# Substitutions in a nanobody directed at a staphylococcal replication initiator

The target was the replication initiator A N-terminal domain-containing protein from Staphylococcus.

Target sequence: MGQPNTKHFVIDKILFEKEEYRSLSDGAKLTYGILDDYIKVAIDNKWIDQDGIYIWISSEQLGYILNKSNNTVSKIKKELEEVGLLKQKRVGRSQPNKLYIAEPTE

Starting nanobody, numbered sequentially: EVQLVESGGGLVQPGGSLRLSCAASDYLVSLFLIGWYRQAPGKGREFVAAITSDGTLLYADSVKGRFTISRDNSKNTVYLQMNSLRAEDTAVYYCAAARGRSTRFSYWGQGTQVTVSS

Predicted complex (target, then binder):
Amino acid sequence: MGQPNTKHFVIDKILFEKEEYRSLSDGAKLTYGILDDYIKVAIDNKWIDQDGIYIWISSEQLGYILNKSNNTVSKIKKELEEVGLLKQKRVGRSQPNKLYIAEPTE
Amino acid sequence: EVQLVESGGGLVQPGGSLRLSCAASDYLVSLFLIGWYRQAPGKGREFVAAITSDGTLLYADSVKGRFTISRDNSKNTVYLQMNSLRAEDTAVYYCAAARGRSTRFSYWGQGTQVTVSS
């Protein structure tokens, strides 16, 4: 995958090539790239638990980045979960879900 | 599929040392994240230490300064050097790995028992 960078996100070509990913909306493909970029942030913050390294960003924060509503972000995350690129874990009341991403290679 | 095999567990006195090994069936450079977790009887599995493919080291606060994670790519092995062992370190230690850029562990070893007896 490309490097995390303050100037650009990297979008994997496989999301446009492999049949199982072609159904993802443009927003979902973009969001995967945003989450991938945040892996370095997660490592720097030591966001790791028994399931792995988690990206701990709220739907509101993602919505701000994408300029989209929380409802749209929620639908995008469901798209990514359906194809196995994202897993979510609830942490508790008033806290963002923990987000775990998977390599798109299947 | 990645297979992970832990070894090096055993019985040790408080203050003692052990070195755990995790041998991987695939090249370590293809694994983004390799880590150690432990589970004591009646408790949940807890994070101990991890090393990323680029060499960044992560430690749980409870083991920082006492445990050291390292890897030897030529042997496809990750090590956990455990010093100044305490009774609370008694647990089954599991090696875990994530392939590629996956951040969630998908591969787990069978576990190796570490017992620190007073």

All structures and binding outcomes described here were predicted computationally, and none was measured experimentally.

## 1. F105→Y

In the binder's CDR3, F105 lay against target D51 and G52 and shared a backbone hydrogen bond with D51. Given tyrosine here, the nanobody was predicted to bind far more strongly, and this variant became the current lead. Y105 kept those contacts and also reached target Q50, while binder L33 and R101 gained packing. The hydroxyl probably extended the ring's coverage of this polar loop.

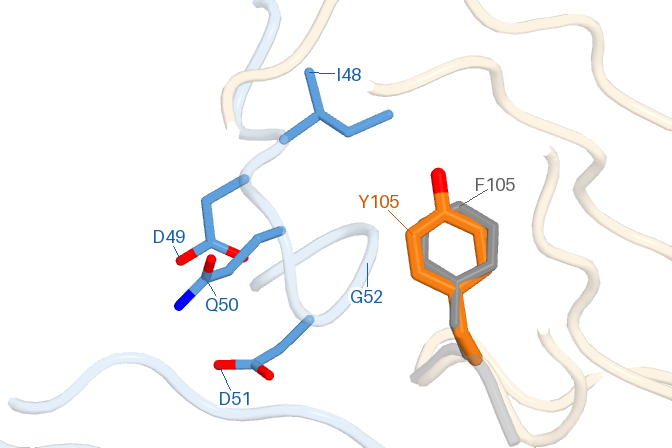
F105→Y, with the old side chain in gray, the new one in orange and target residues I48 to G52 in blue. Dashes in these pictures mark polar contacts in a single prediction; the text goes by what most predictions agree on, which may be fewer bonds.

## 2. R101→I

R101 in CDR3 formed salt bridges with target D12 and D36, and met E103 through packing and a backbone hydrogen bond. With R101→I applied, predicted binding was greatly reduced. The variant could not be placed reliably on the target, but losing the positive charge that complemented these acidic residues was a likely cause.

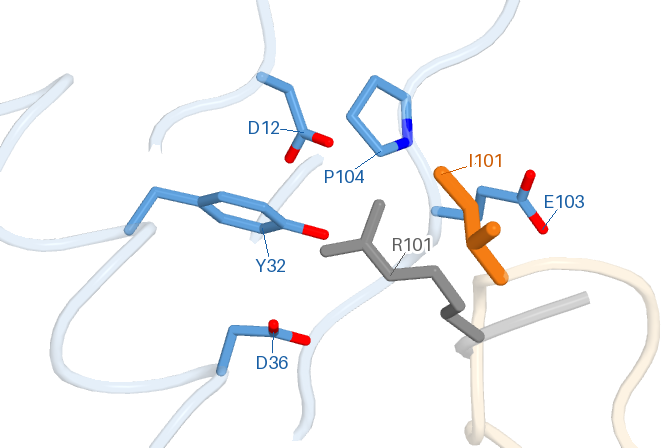
R101→I, laid onto the current lead's pose, with target D12, D36 and E103.

## 3. Y105→H

Histidine replaced binder Y105, which rested along target Q50, D51 and G52. The substitution seemed to hurt modelled binding severely. H105 retained only the backbone bond to D51, and binder F32 and L33 also lost packing. The smaller, more polar ring probably covered the loop poorly.

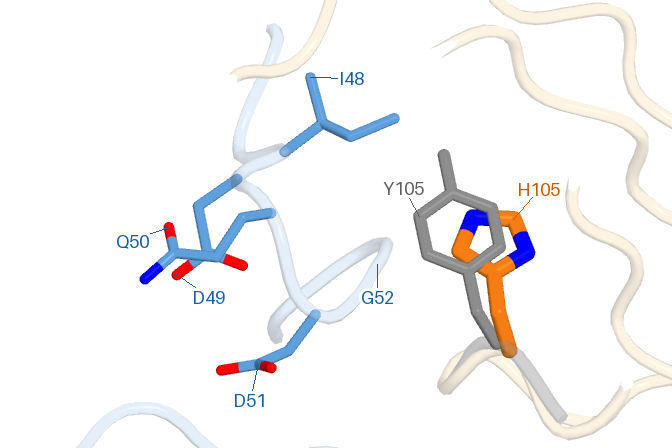
Y105→H beside target Q50, D51 and G52.

## 4. S102→Y

S102 in CDR3 touched target A102 and hydrogen-bonded to the backbone of E103. With tyrosine in its place, the binder was expected to bind far less strongly. Y102 bonded to target D12 and contacted A102, E103 and P104, and binder R99 gained a salt bridge to E103. These additions apparently could not offset the loss of serine's hydrogen bond and of some CDR1 packing.

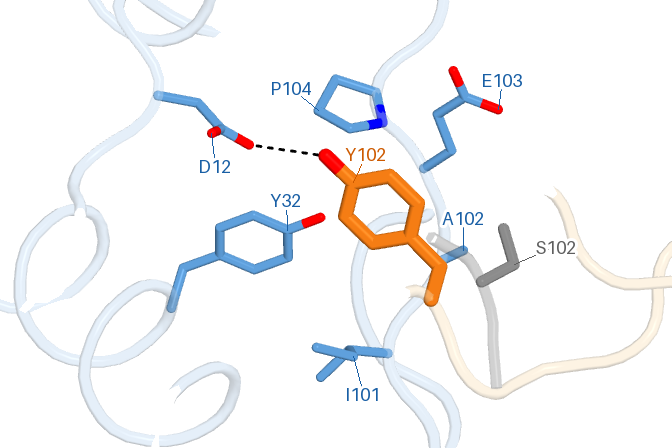
S102→Y among target D12, A102, E103 and P104.

## 5. R104→Y

R104 in CDR3 lay against target K87 and Y100, bringing its positive charge close to that of the lysine. With R104→Y applied, computed binding was enhanced, and F105→Y + R104→Y became the current lead. Y104 kept both neighbours and added target D51. The neutral ring probably relieved repulsion while still offering a broad packing surface.

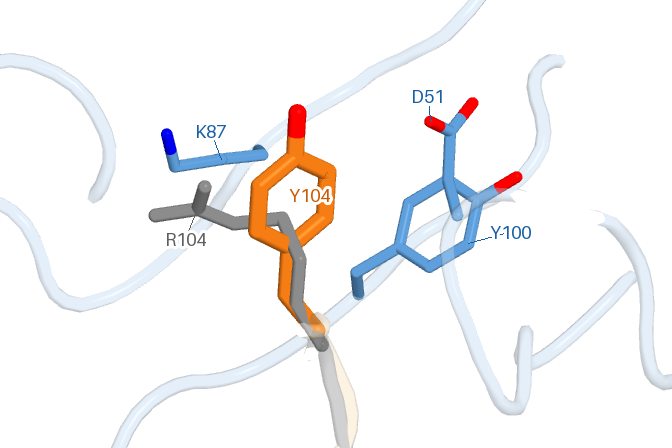
R104→Y with target D51, K87 and Y100.

## 6. S102→M

Methionine replaced binder S102, which still touched target A102 and bonded to the E103 backbone. In the prediction, this hurt binding badly. M102 stayed against A102 but lacked the hydrogen bond, and CDR1 again lost some packing. Together with the tyrosine result, this suggested a need for a small hydrogen-bonding side chain.

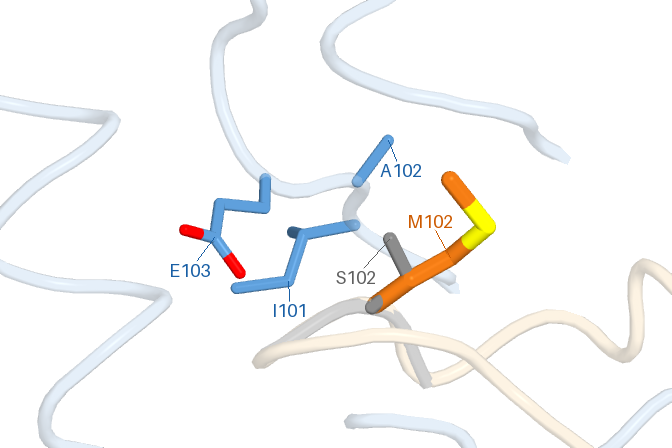
S102→M beside target I101, A102 and E103.

## 7. L33→Y

L33 in CDR1 contacted target I48, G52 and I53. Carrying tyrosine instead, the nanobody was predicted to bind about as strongly, so the current lead stood. Y33 gave up I48 but hydrogen-bonded to the I53 backbone, an exchange that may have roughly balanced.

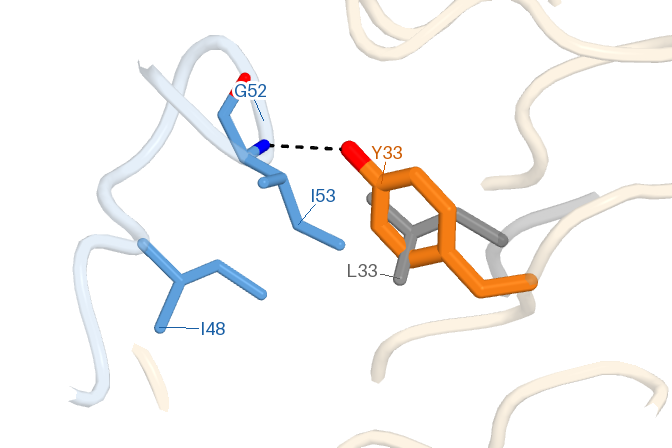
L33→Y with target I48, G52 and I53.

## 8. Y105→R

Binder Y105 covered the target loop from Q50 to G52. With arginine substituted, modelled binding was sharply reduced. R105 nevertheless preserved the loop contacts and added hydrogen bonds to the backbone of Q50 and D51, although binder F32 lost target I39. The contacts did not readily explain the decline; a flexible, charged chain may have suited the site less than a rigid ring.

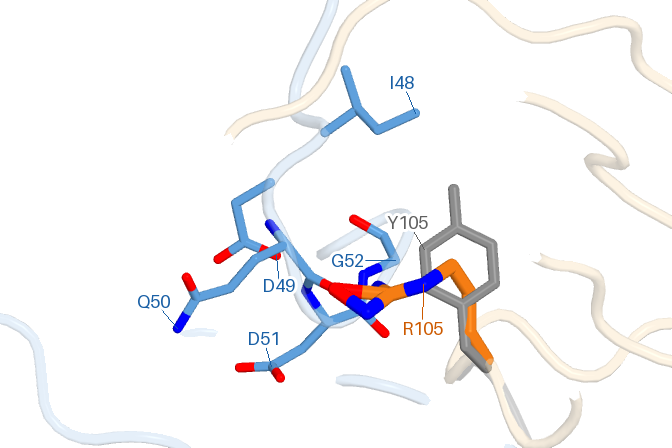
Y105→R along target Q50, D51 and G52.

## 9. R101→K

Lysine replaced binder R101, the salt-bridge partner of target D12 and D36. The substitution seemed about neutral for predicted binding and was not carried forward. K101 preserved the salt bridges and its backbone bond to target E103, and lay against target Y32, D36 and E103. Set beside the isoleucine variant, this implied that positive charge mattered more than arginine's particular shape.

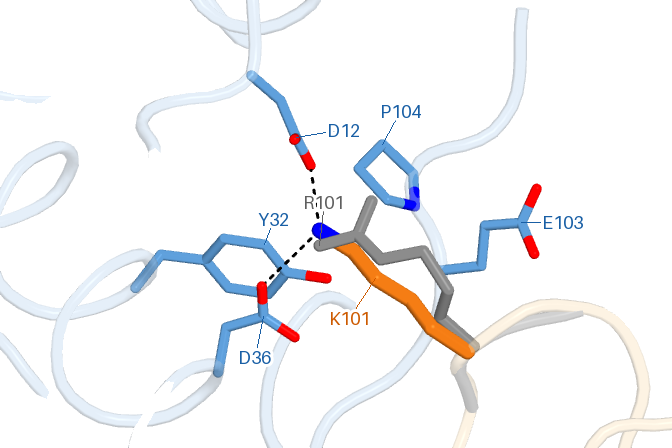
R101→K among target D12, Y32, D36 and E103.

## 10. T103→V

T103 in CDR3 sat against target I39 and I53, and both its backbone and its hydroxyl bonded to the backbone of target I53 and I101. With valine there, the binder was expected to bind far more weakly. V103 kept the packing and backbone pairing and also touched target I101, while CDR1 lost some contact. Because valine nearly matches threonine in shape, the missing hydroxyl bonds were the likeliest cause.

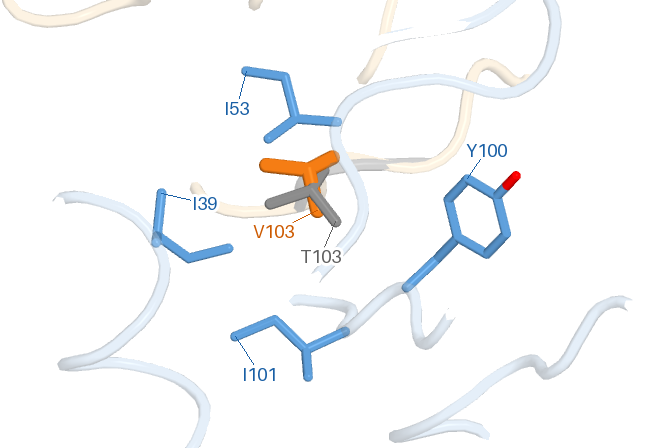
T103→V with target I39, I53 and I101.

## 11. L33→I

Binder L33, adjoining target I48, G52 and I53, was exchanged for its isomer isoleucine. Computed binding was essentially maintained, and leucine stayed in the current lead. I33 touched only I53, suggesting that leucine's other contacts contributed little.

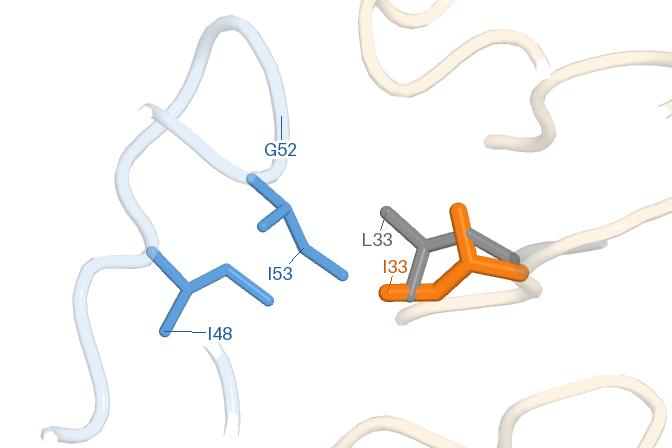
L33→I beside target I48, G52 and I53.

## 12. L33→E

Glutamate introduced a charge where binder L33 met target I48, G52 and I53. This appeared to hurt predicted binding greatly. E33 touched only I53; binder F32 and Y105 lost some packing, although R101 gained a salt bridge to target E103. Isoleucine had made the same local contact without penalty, so the likely cost was a carboxylate on a hydrophobic patch beside an acidic loop.

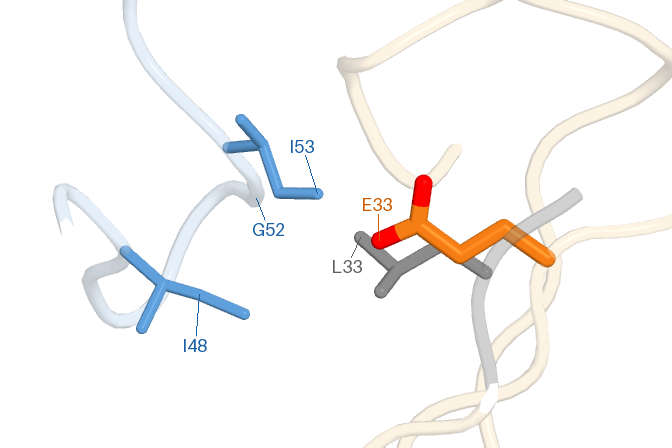
L33→E against target I48, G52 and I53.

## 13. T103→Y

Tyrosine replaced binder T103, whose hydroxyl engaged the backbone of target I53 and I101. The variant was predicted to bind much less strongly. Y103 kept the backbone pairing and contacted target I39, I53 and I101, but the side-chain hydrogen bonds vanished, as did the bond from binder S102 to target E103. A hydroxyl at the far end of a ring apparently could not stand in for threonine's.

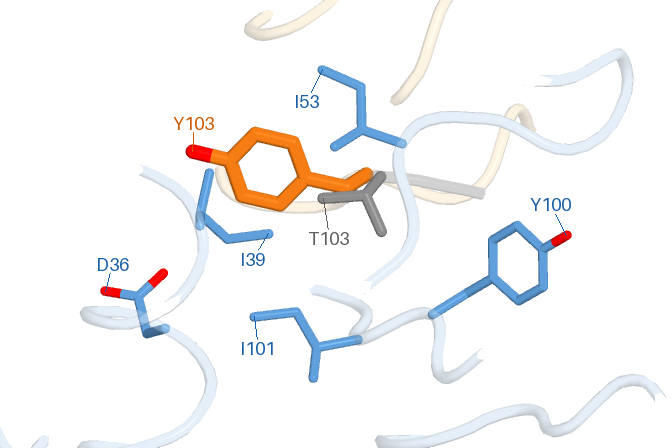
T103→Y among target D36, I39, I53 and I101.

## 14. L33→V

Binder L33, which spanned target I48, G52 and I53, was shortened to valine. With this applied, modelled binding was roughly maintained, leaving the current lead unchanged. V33 reached only I53, consistent with a position tolerant of uncharged side chains of different sizes.

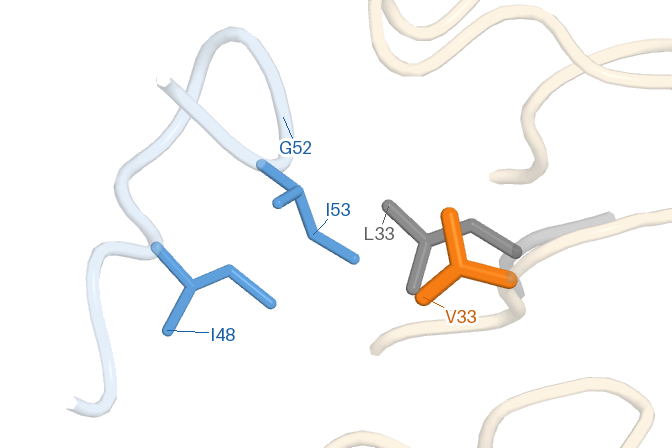
L33→V with target I48, G52 and I53.

## 15. F32→Y

F32 in CDR1 leaned on target I39 and I53. Its replacement by tyrosine seemed binding-neutral in the prediction and was not adopted. The new side chain made no consistent contact with the target. Packing by binder F32 therefore appeared dispensable, and its loss probably did not by itself explain the earlier declines.

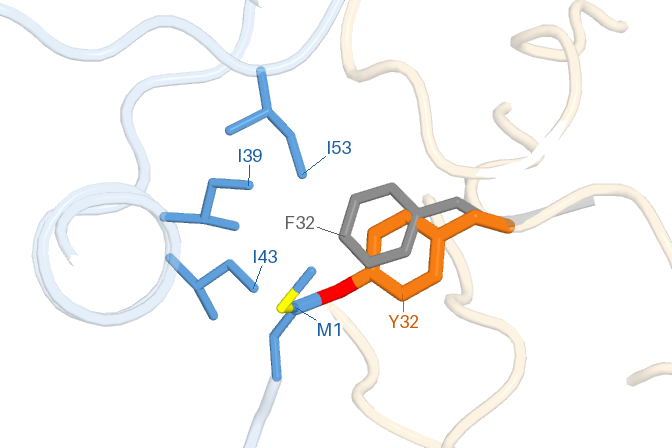
F32→Y with target I39, I43 and I53.

## 16. T103→I

Isoleucine replaced binder T103, which contacted target I39 and I53 and bonded to the backbone of I53 and I101. The resulting nanobody was expected to bind far less strongly. I103 retained the backbone pairing and extended its packing to target I55, Y100 and I101, but had no hydroxyl. Broader hydrophobic contact apparently could not compensate for leaving the target's backbone groups without that partner.

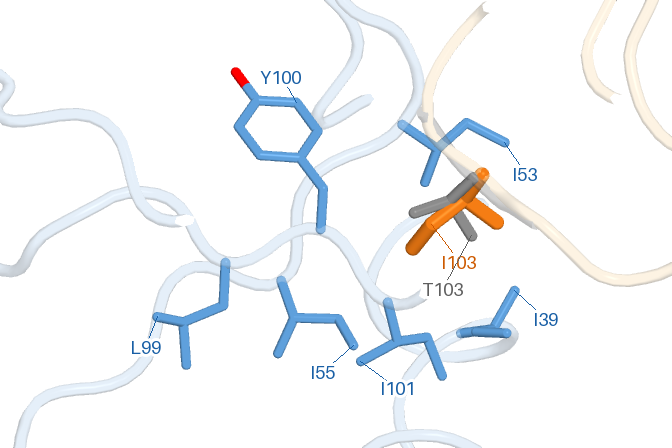
T103→I among target I39, I53, I55, Y100 and I101.

## The final design and the target's preferences

The best design was F105→Y + R104→Y, which had a confidently modelled interface and was predicted to bind far more strongly than the starting nanobody.

Final sequence: EVQLVESGGGLVQPGGSLRLSCAASDYLVSLFLIGWYRQAPGKGREFVAAITSDGTLLYADSVKGRFTISRDNSKNTVYLQMNSLRAEDTAVYYCAAARGRSTYYSYWGQGTQVTVSS

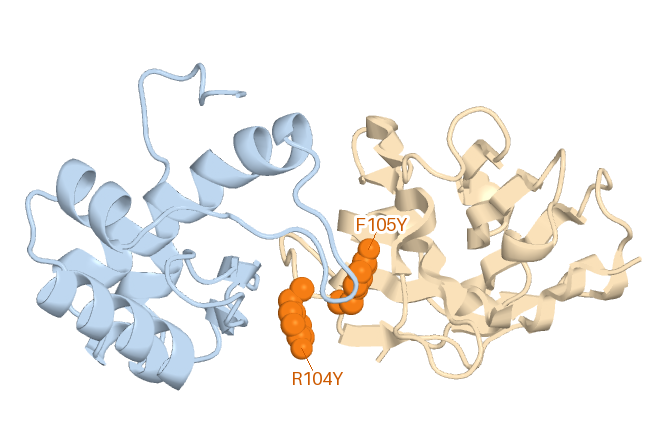
The final complex, with the target in pale blue, the binder in pale orange and the substituted side chains Y104 and Y105 as orange spheres.

The predictions favored an interface carried by binder positions 101 to 105 in CDR3. Position 101 needed arginine or lysine opposite target D12 and D36. Serine at 102 and threonine at 103 were preferred, probably because their short hydroxyl-bearing side chains bonded to the target backbone. Tyrosine was favored over arginine at 104, beside target K87, and over phenylalanine, histidine and arginine at 105, along target Q50 to G52.

In CDR1, position 32 accepted phenylalanine or tyrosine, and 33 accepted leucine, isoleucine, valine or tyrosine. Framework residues Y37 and F47 also touched the target but were not varied. The predictions argued against removing the charge at binder position 101, placing bulky or nonpolar side chains at 102 or 103, giving up the six-membered ring at 105, and putting an acid at 33, even where such changes added contacts.